The target is a protein from a Clostridiaceae bacterium that contains a ribosomal protein eL8/eL30/eS12/Gadd45 domain. Its site comprises an exposed strand edge and the surrounding helices and loops, and the binder is a 125-residue nanobody.

Target sequence: MNRQTRTISKTPMPGADPLAVYRLLGLARRAGRVISGTEAVHKAIRQHQARLVILAEDAAERTIRQVQQAAENSHVPVAVFGDKQQIGHWTGTMNRAVIAVVDTHFALRLQELAGQVAAVRQEA

Starting nanobody: QVQLVESGGGSVQAGGSLRLSCAASGSISSIQMVGWFRQAPGKEREGVAALNLLFDVTYYADSVKGRFTVSLDNAKNTVYLQMNSLKPEDTALYYCAASSLASVRPSIERLYDYWGQGTQVTVSA

Predicted structure:
Amino acid sequence: MNRQTRTISKTPMPGADPLAVYRLLGLARRAGRVISGTEAVHKAIRQHQARLVILAEDAAERTIRQVQQAAENSHVPVAVFGDKQQIGHWTGTMNRAVIAVVDTHFALRLQELAGQVAAVRQEA
Amino acid sequence: QVQLVESGGGSVQAGGSLRLSCAASGSISSIQMVGWFRQAPGKEREGVAALNLLFDVTYYADSVKGRFTVSLDNAKNTVYLQMNSLKPEDTALYYCAASSLASVRPSIERLYDYWGQGTQVTVSA
């Protein structure tokens, strides 16, 4: 964990809406840096390819726990964001509860954008 | 294999302050979110505040905004809840909880895997 004491909130920035996250996810998908589906994501975690896992907010609890346990064991961060319909749409599939981002640069940028969305929601 | 121990609860008059502590031990390197929840008698447990370590943001329930502050001391692996301007309505059993998930909605109780035993806060009029 970080050594700093924190009491932080982020100021909203241009592009902080959920659409910015989904658009970047779409770019990552077109670049071949997204793996989707529970079994494929488990494999990507176990093989140390996954850099960030995104779980839909409406994912079933069993799916959440299975993915969470795998990611914990391999120290892969798991973000809970969006819904199955939107994640599927922006990654070129039908409803999708879980995806993995397999590229560090996309993963870090997605985390930054999701954090900006979370900060705006706290203030609204 | 994470253990959470709350402390700092007690009795205080309305308008007073208390500082709750949540000391974490065990396999804590994977924790991405720490939340404070409370349950008053006869009510459902509700999320009060959270620290999201992945997104680097805090969350506060509307009922406590401006009065409560969550913070982290990494050196002690301890999360604090500073509670100021306390009201009788804040009387509850306060729980610390932790998750290896990082949600944009950190008040969702089912996302938390590890829970402390709770510490009682009583605010008298």

All structures and binding effects here are computed predictions, not measurements. Residues are numbered sequentially along each chain, not by an antibody scheme. Every mutation is made in the working design, meaning the best nanobody so far.

What would you expect from Val57→Thr in CDR2, where the valine rests against the target's Ala119? Expect stronger binding, probably. The threonine lies against the target's Gly115 instead. A similarly shaped but more polar side chain may suit this spot, though the contacts offer no clear explanation. Thr57 enters the working design.

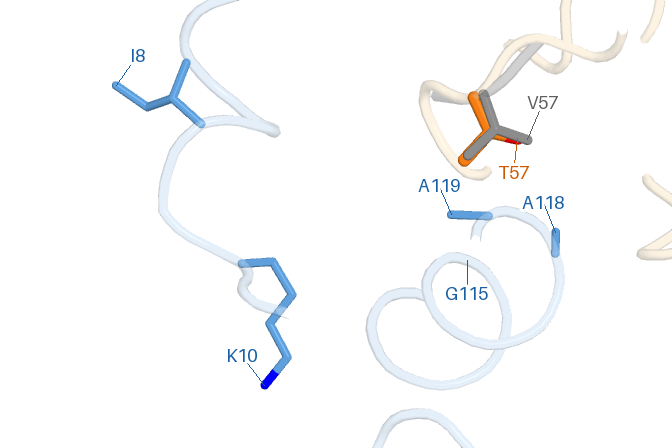
Val57→Thr near the target's Gly115 and Ala119, with the old side chain gray, the new one orange and target residues blue. Dashes in these pictures mark polar contacts in a single prediction; a bond that most other predictions lack is treated as absent in the text.

In CDR2, Leu53 has no steady partner, while Leu54 touches the target's Pro77 and Gln111. What is the expected effect of Leu53→Tyr with Leu54→Asn? They are expected to diminish binding greatly, and both are dropped. Tyr53 finds no partner either, Asn54 only grazes the target's Gln111, and the binder's Phe55 leaves the target's Ala79. Lost hydrophobic contact at position 54 is a plausible cause, but the tyrosine may contribute.

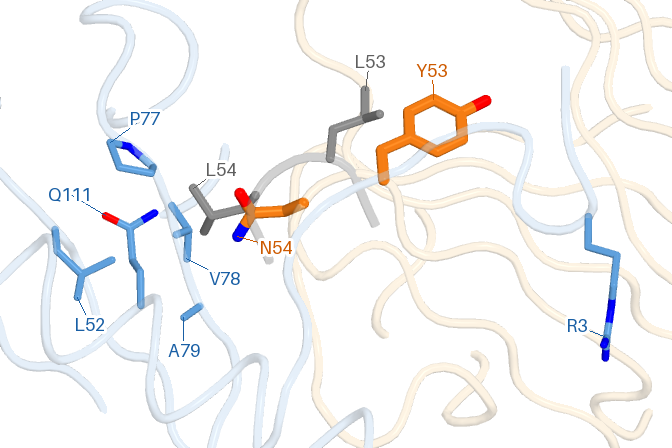
Leu53→Tyr and Leu54→Asn, with the target's Pro77, Ala79 and Gln111.

In CDR3, Leu101 sits among the target's Gln68, Val78 and Val80, while Arg110 forms a salt bridge with the target's Glu61 and hydrogen bonds with its Glu57 and Arg65. Would swapping in Leu101→Tyr and Arg110→Gln be an upgrade? No, a large predicted downgrade, so the working design stands. Tyr101 adds contact with the target's Ile64, but Gln110 holds nothing steadily. The pose shifts, and the binder's Val104 loses its backbone bond to the target's Val80. Crowding by the tyrosine, loss of the arginine's bonds, or both could be responsible.

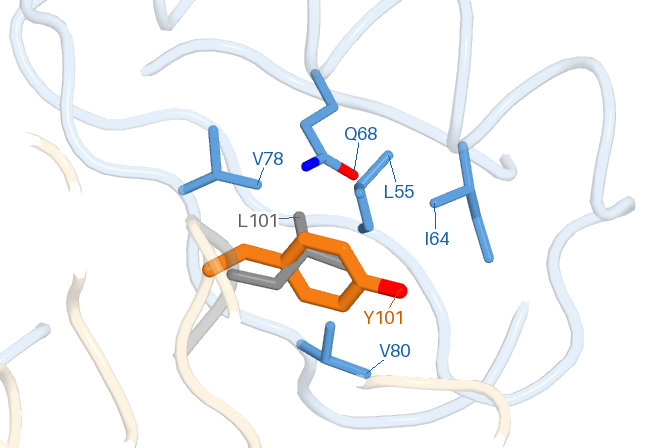
Leu101→Tyr among the target's Ile64, Gln68, Val78 and Val80.

Ser30 in CDR1 touches the target's Glu72, and Leu111 in CDR3 makes no lasting contact. Is Ser30→Ile with Leu111→Phe bad news for binding? No, the prediction is good news, and both are carried forward. Ile30 still meets the target's Glu72, while Phe111 reaches its Glu57, Ile64 and Val80. The ring probably fills space that leucine leaves empty, although this variant does not separate the mutations.

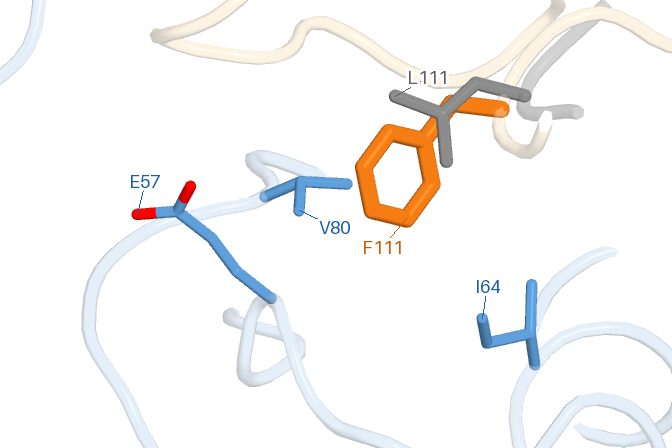
Leu111→Phe beside the target's Glu57, Ile64 and Val80.

Would a variant with Gln32→Arg, at a CDR1 position without steady target contact, be preferred over the working design? No, neither is predicted to bind appreciably better, so Gln32 stays. The arginine merely brushes the target's His75 and Pro77, apparently too lightly to matter.

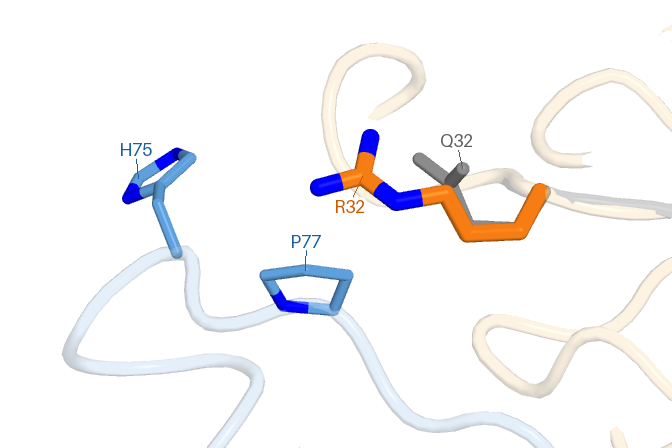
Gln32→Arg near the target's His75 and Pro77.

After Phe111→Ile, which replaces the CDR3 ring lying against the target's Glu57, Ile64 and Val80, does the nanobody bind more or less avidly? Less avidly, the prediction says. Isoleucine keeps only a faint touch on the target's Val80, suggesting that this position needs reach as well as hydrophobicity. Phe111 is retained.

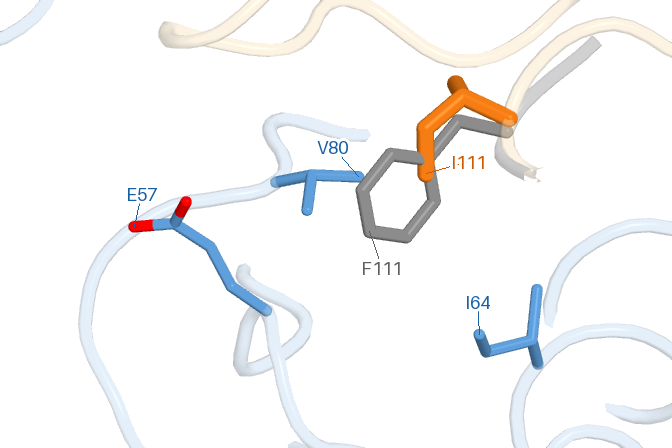
Phe111→Ile with the target's Glu57, Ile64 and Val80.

The binder's Leu54 meets the target's Pro77 and Gln111, and Leu101 in CDR3 meets the target's Gln68, Val78 and Val80. What would you expect from Leu54→Trp with Leu101→Ile? Expect much weaker binding; neither is kept. Yet Trp54 adds contact with the target's Leu52 and Ala79 and a backbone hydrogen bond to its Gln111, while Ile101 keeps the same partners. The contacts explain this poorly. Tryptophan may crowd the binder's Phe55, which loses the target's Ala79, or isoleucine's branch near the backbone may fit badly.

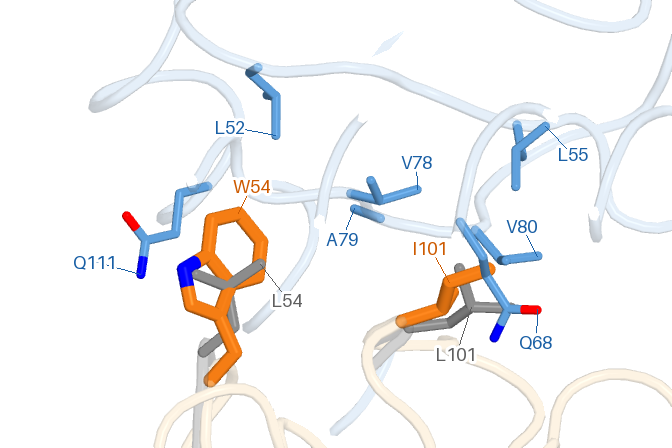
Leu54→Trp and Leu101→Ile, with the target's Leu52, Gln68, Ala79, Val80 and Gln111.

Leu101 in CDR3 covers the target's Val78 and Val80. Nearby Val104 pairs backbones with that Val80 and nestles against the target's Phe81, Ala114 and Ala118. What should Leu101→Gly with Val104→Leu do? The pair is expected to diminish binding sharply and is discarded. No reliable bound arrangement emerges, so new contacts are unknown. Glycine plausibly removes an anchor and loosens the loop, and leucine may be too long at position 104.

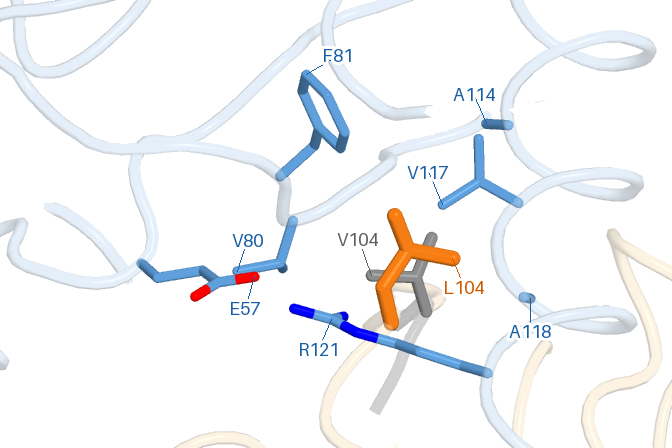
Val104→Leu with the target's Val80, Phe81, Ala114 and Ala118.

Suppose Leu54→Phe, at the CDR2 contact with the target's Pro77 and Gln111, is combined with Ser103→Leu, at a CDR3 contact with its Val80. Is that an upgrade? Yes, a predicted upgrade, and both join the working design. Phe54 adds the target's Leu52, while Leu103 stays on the target's Val80. The binder's Val104 trades the target's Ala114 for Val117, and the binder's Ile108 reaches the target's Glu57. Broader hydrophobic contact may explain the gain, but neither mutation can be credited alone.

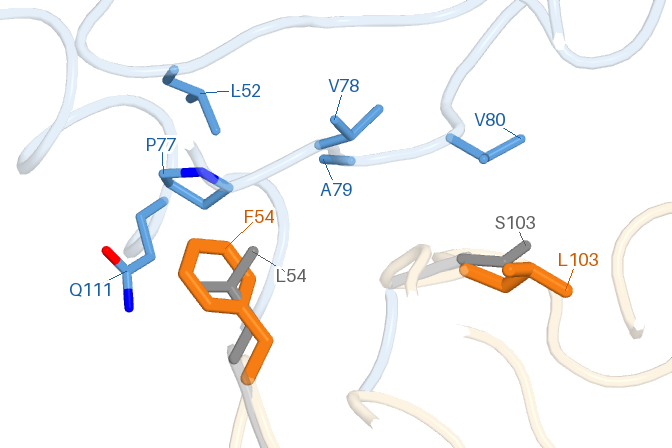
Leu54→Phe and Ser103→Leu, with the target's Leu52, Pro77, Val80 and Gln111.

In CDR3, Leu103 leans on the target's Val80, and Arg105 forms a salt bridge with the target's Glu57 while lying near its like-charged Arg121. Is Leu103→Gly with Arg105→Glu bad news? Yes, very bad news for predicted binding, and the variant is set aside. Gly103 hardly reaches the target's Val80, and Glu105 has no steady contact. Repulsion from the target's Glu57 may outweigh any attraction to its Arg121, and glycine may also slacken the loop.

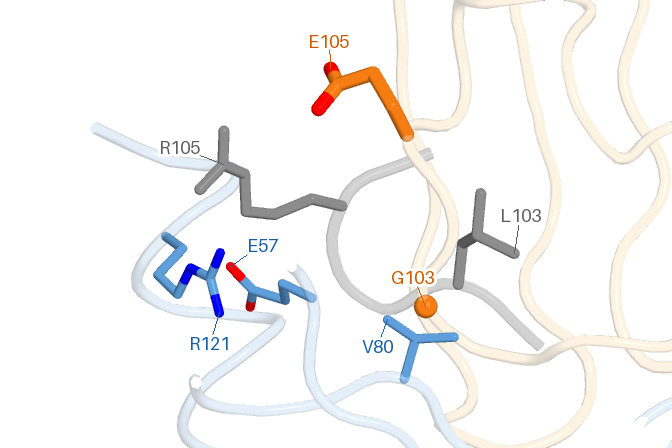
Leu103→Gly and Arg105→Glu, with the target's Glu57, Val80 and Arg121.

Arg110 in CDR3 now hydrogen-bonds to the backbone of the target's Glu57 and Ala59 and pairs with its Glu61. Would the Arg110→Leu variant be preferred? No, the working design is predicted to bind better and stays. Leucine touches the target's Glu61 but supplies neither charge nor side-chain hydrogen bonds, which this acidic patch appears to favor.

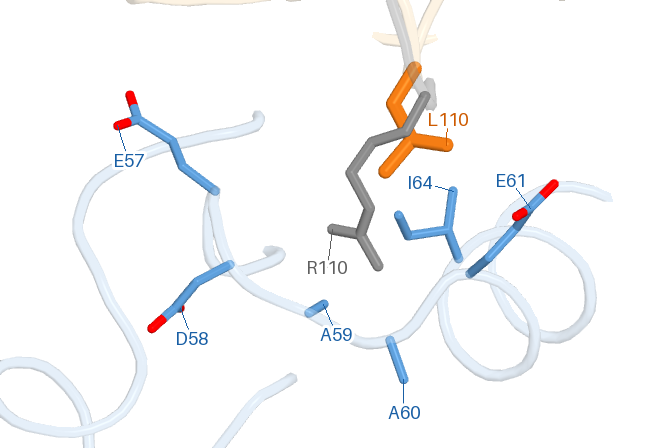
Arg110→Leu near the target's Glu57, Ala59 and Glu61.

After Phe111→Tyr adds a hydroxyl to the ring contacting the target's Glu57, Ile64 and Val80, is binding more or less avid? Less avid, as modelled, so phenylalanine remains. Tyrosine keeps the two hydrophobic partners and hydrogen-bonds to the target's Glu57 backbone. However, the binder's Ile108 loses that glutamate, and its Arg110 loses the bond to the target's Ala59. Accommodating the hydroxyl probably costs more than the new bond returns.

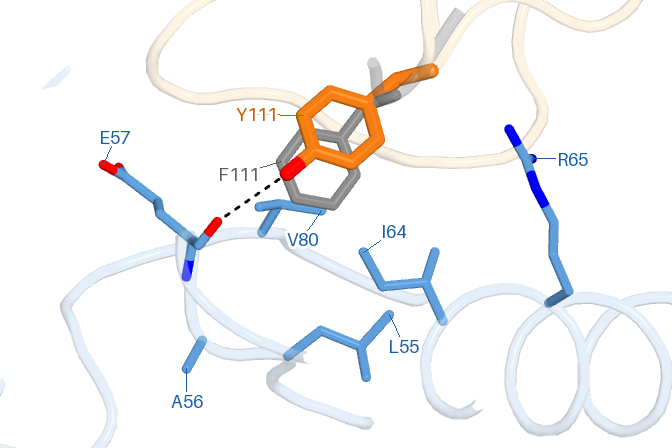
Phe111→Tyr among the target's Glu57, Ile64 and Val80.

Phe54 in CDR2 touches the target's Leu52, Pro77 and Gln111, and Ala102 in CDR3 pairs backbones with the target's Val78 and Val80. What would you expect from Phe54→Leu with Ala102→Ser? Expect roughly unchanged binding; the working design is kept. Leu54 gives up the target's Leu52, while Ser102 preserves the backbone bonds. The ring at position 54 may therefore be dispensable, unless serine offsets its loss.

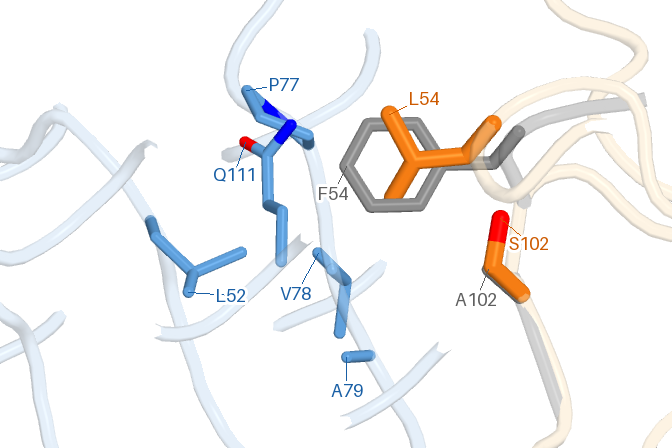
Phe54→Leu and Ala102→Ser, with the target's Leu52, Pro77, Val78 and Gln111.

In CDR3, Val104 now rests against the target's Phe81, Val117 and Ala118, and Phe111 against the target's Glu57, Ile64 and Val80. In short, what should Val104→Ala with Phe111→Glu do? They are expected to diminish binding severely, and neither is adopted. The complex cannot be modelled with confidence. Presumably alanine underfills its hollow, glutamate brings an unwelcome charge to a hydrophobic patch beside the target's Glu57, or both.

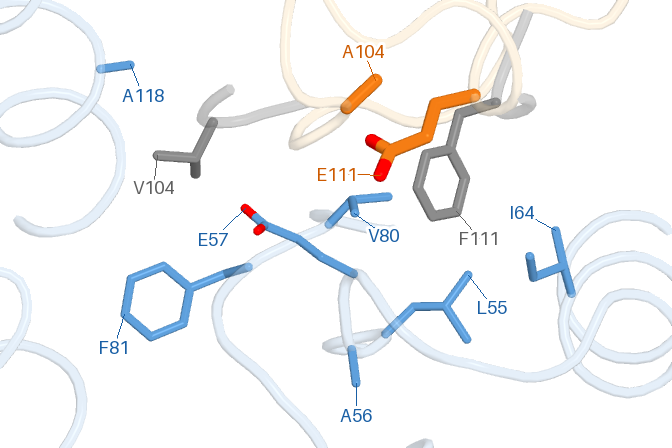
Val104→Ala and Phe111→Glu laid onto the earlier design's pose, with the target's Glu57, Ile64, Phe81 and Ala118.

Tyr59 in CDR2 touches the target's Gln122, and the backbone of the binder's Val104 bonds to the target's Val80. Would swapping in Tyr59→Pro and Val104→Pro be an upgrade? No, a steep computed downgrade, leaving the working design unchanged. Pro59 keeps its partner, but the pose shifts, and Pro104 touches the target's Glu57 and Val80 without the backbone bond. Proline lacks an amide hydrogen, which likely disrupts the strand pairing. The binder's Tyr60 also loses its bond to the target's Gln122, so either proline may contribute.

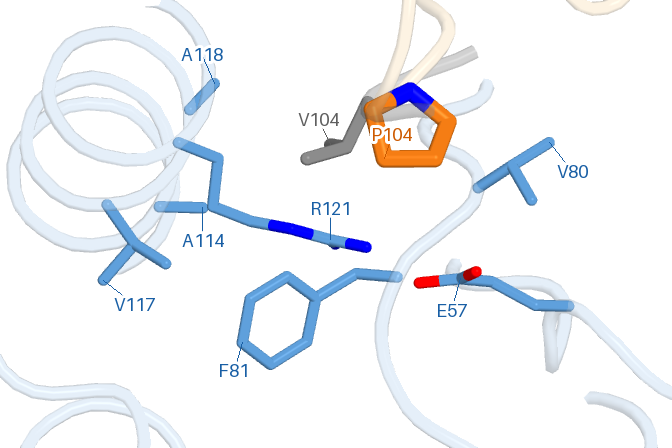
Val104→Pro with the target's Glu57, Val80 and Phe81.

Is Leu101→Phe bad news, given that this CDR3 leucine contacts the target's Leu55, Gln68, Val78 and Val80? No, it is predicted to be neither good nor bad, and leucine stays. Phenylalanine keeps those partners and adds the target's Ile64. A ring apparently fits, so the earlier loss with Tyr101 more likely reflects its hydroxyl or the accompanying Arg110→Gln than size alone.

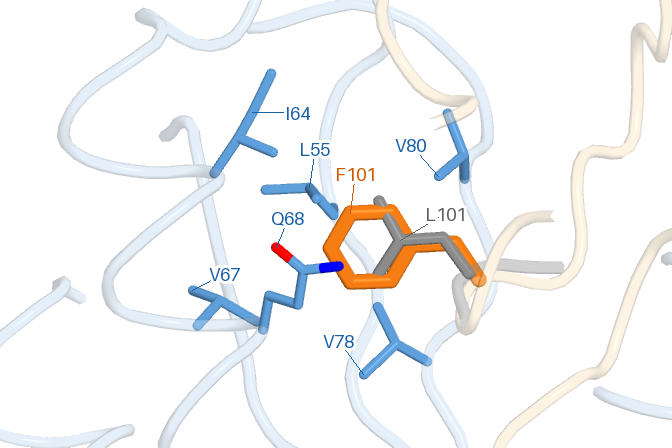
Leu101→Phe among the target's Leu55, Ile64, Gln68, Val78 and Val80.

The best design overall carries Ser30→Ile, Leu54→Phe, Val57→Thr, Ser103→Leu and Leu111→Phe. It is predicted to bind far better than the starting nanobody, with a confidently modelled interface.

Final nanobody: QVQLVESGGGSVQAGGSLRLSCAASGSISIIQMVGWFRQAPGKEREGVAALNLFFDTTYYADSVKGRFTVSLDNAKNTVYLQMNSLKPEDTALYYCAASSLALVRPSIERFYDYWGQGTQVTVSA

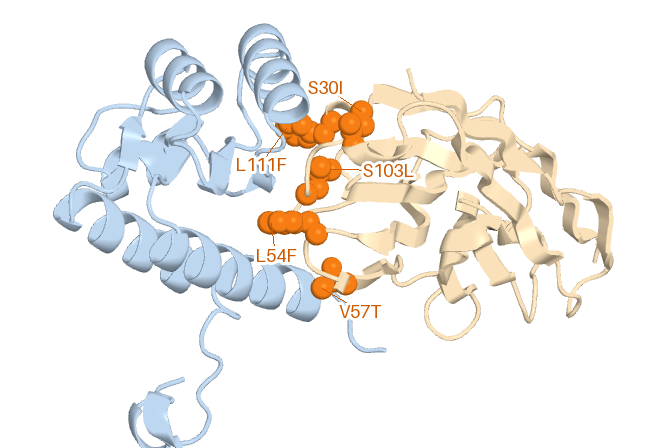
The final complex, with the target pale blue, the binder pale orange and side chains that differ from the start as orange spheres.

The predictions favor a CDR3 whose backbone at positions 102 and 104 pairs with the target's strand at Val78 and Val80, surrounded by hydrophobic side chains. On the binder, that means leucine or phenylalanine at 101, a small residue at 102, valine at 104 and probably leucine at 103. The clearest preference is for phenylalanine at 111, where both isoleucine and tyrosine fall short. Arginine at binder position 110, and probably at 105, suits the target's acidic patch around Glu57 and Glu61. The binder's Ser100 and Asp113 add polar bonds to the helix bearing the target's Gln68, though neither is varied.

In CDR2, the predictions favor threonine at 57 and phenylalanine or leucine at 54, beside Phe55. They disfavor variants with glycine or proline in the strand-pairing stretch of CDR3, glutamate at 105 or 111, asparagine at 54, or tryptophan at 54 together with isoleucine at 101. Each of those warnings comes from paired mutations, so the individual blame remains uncertain.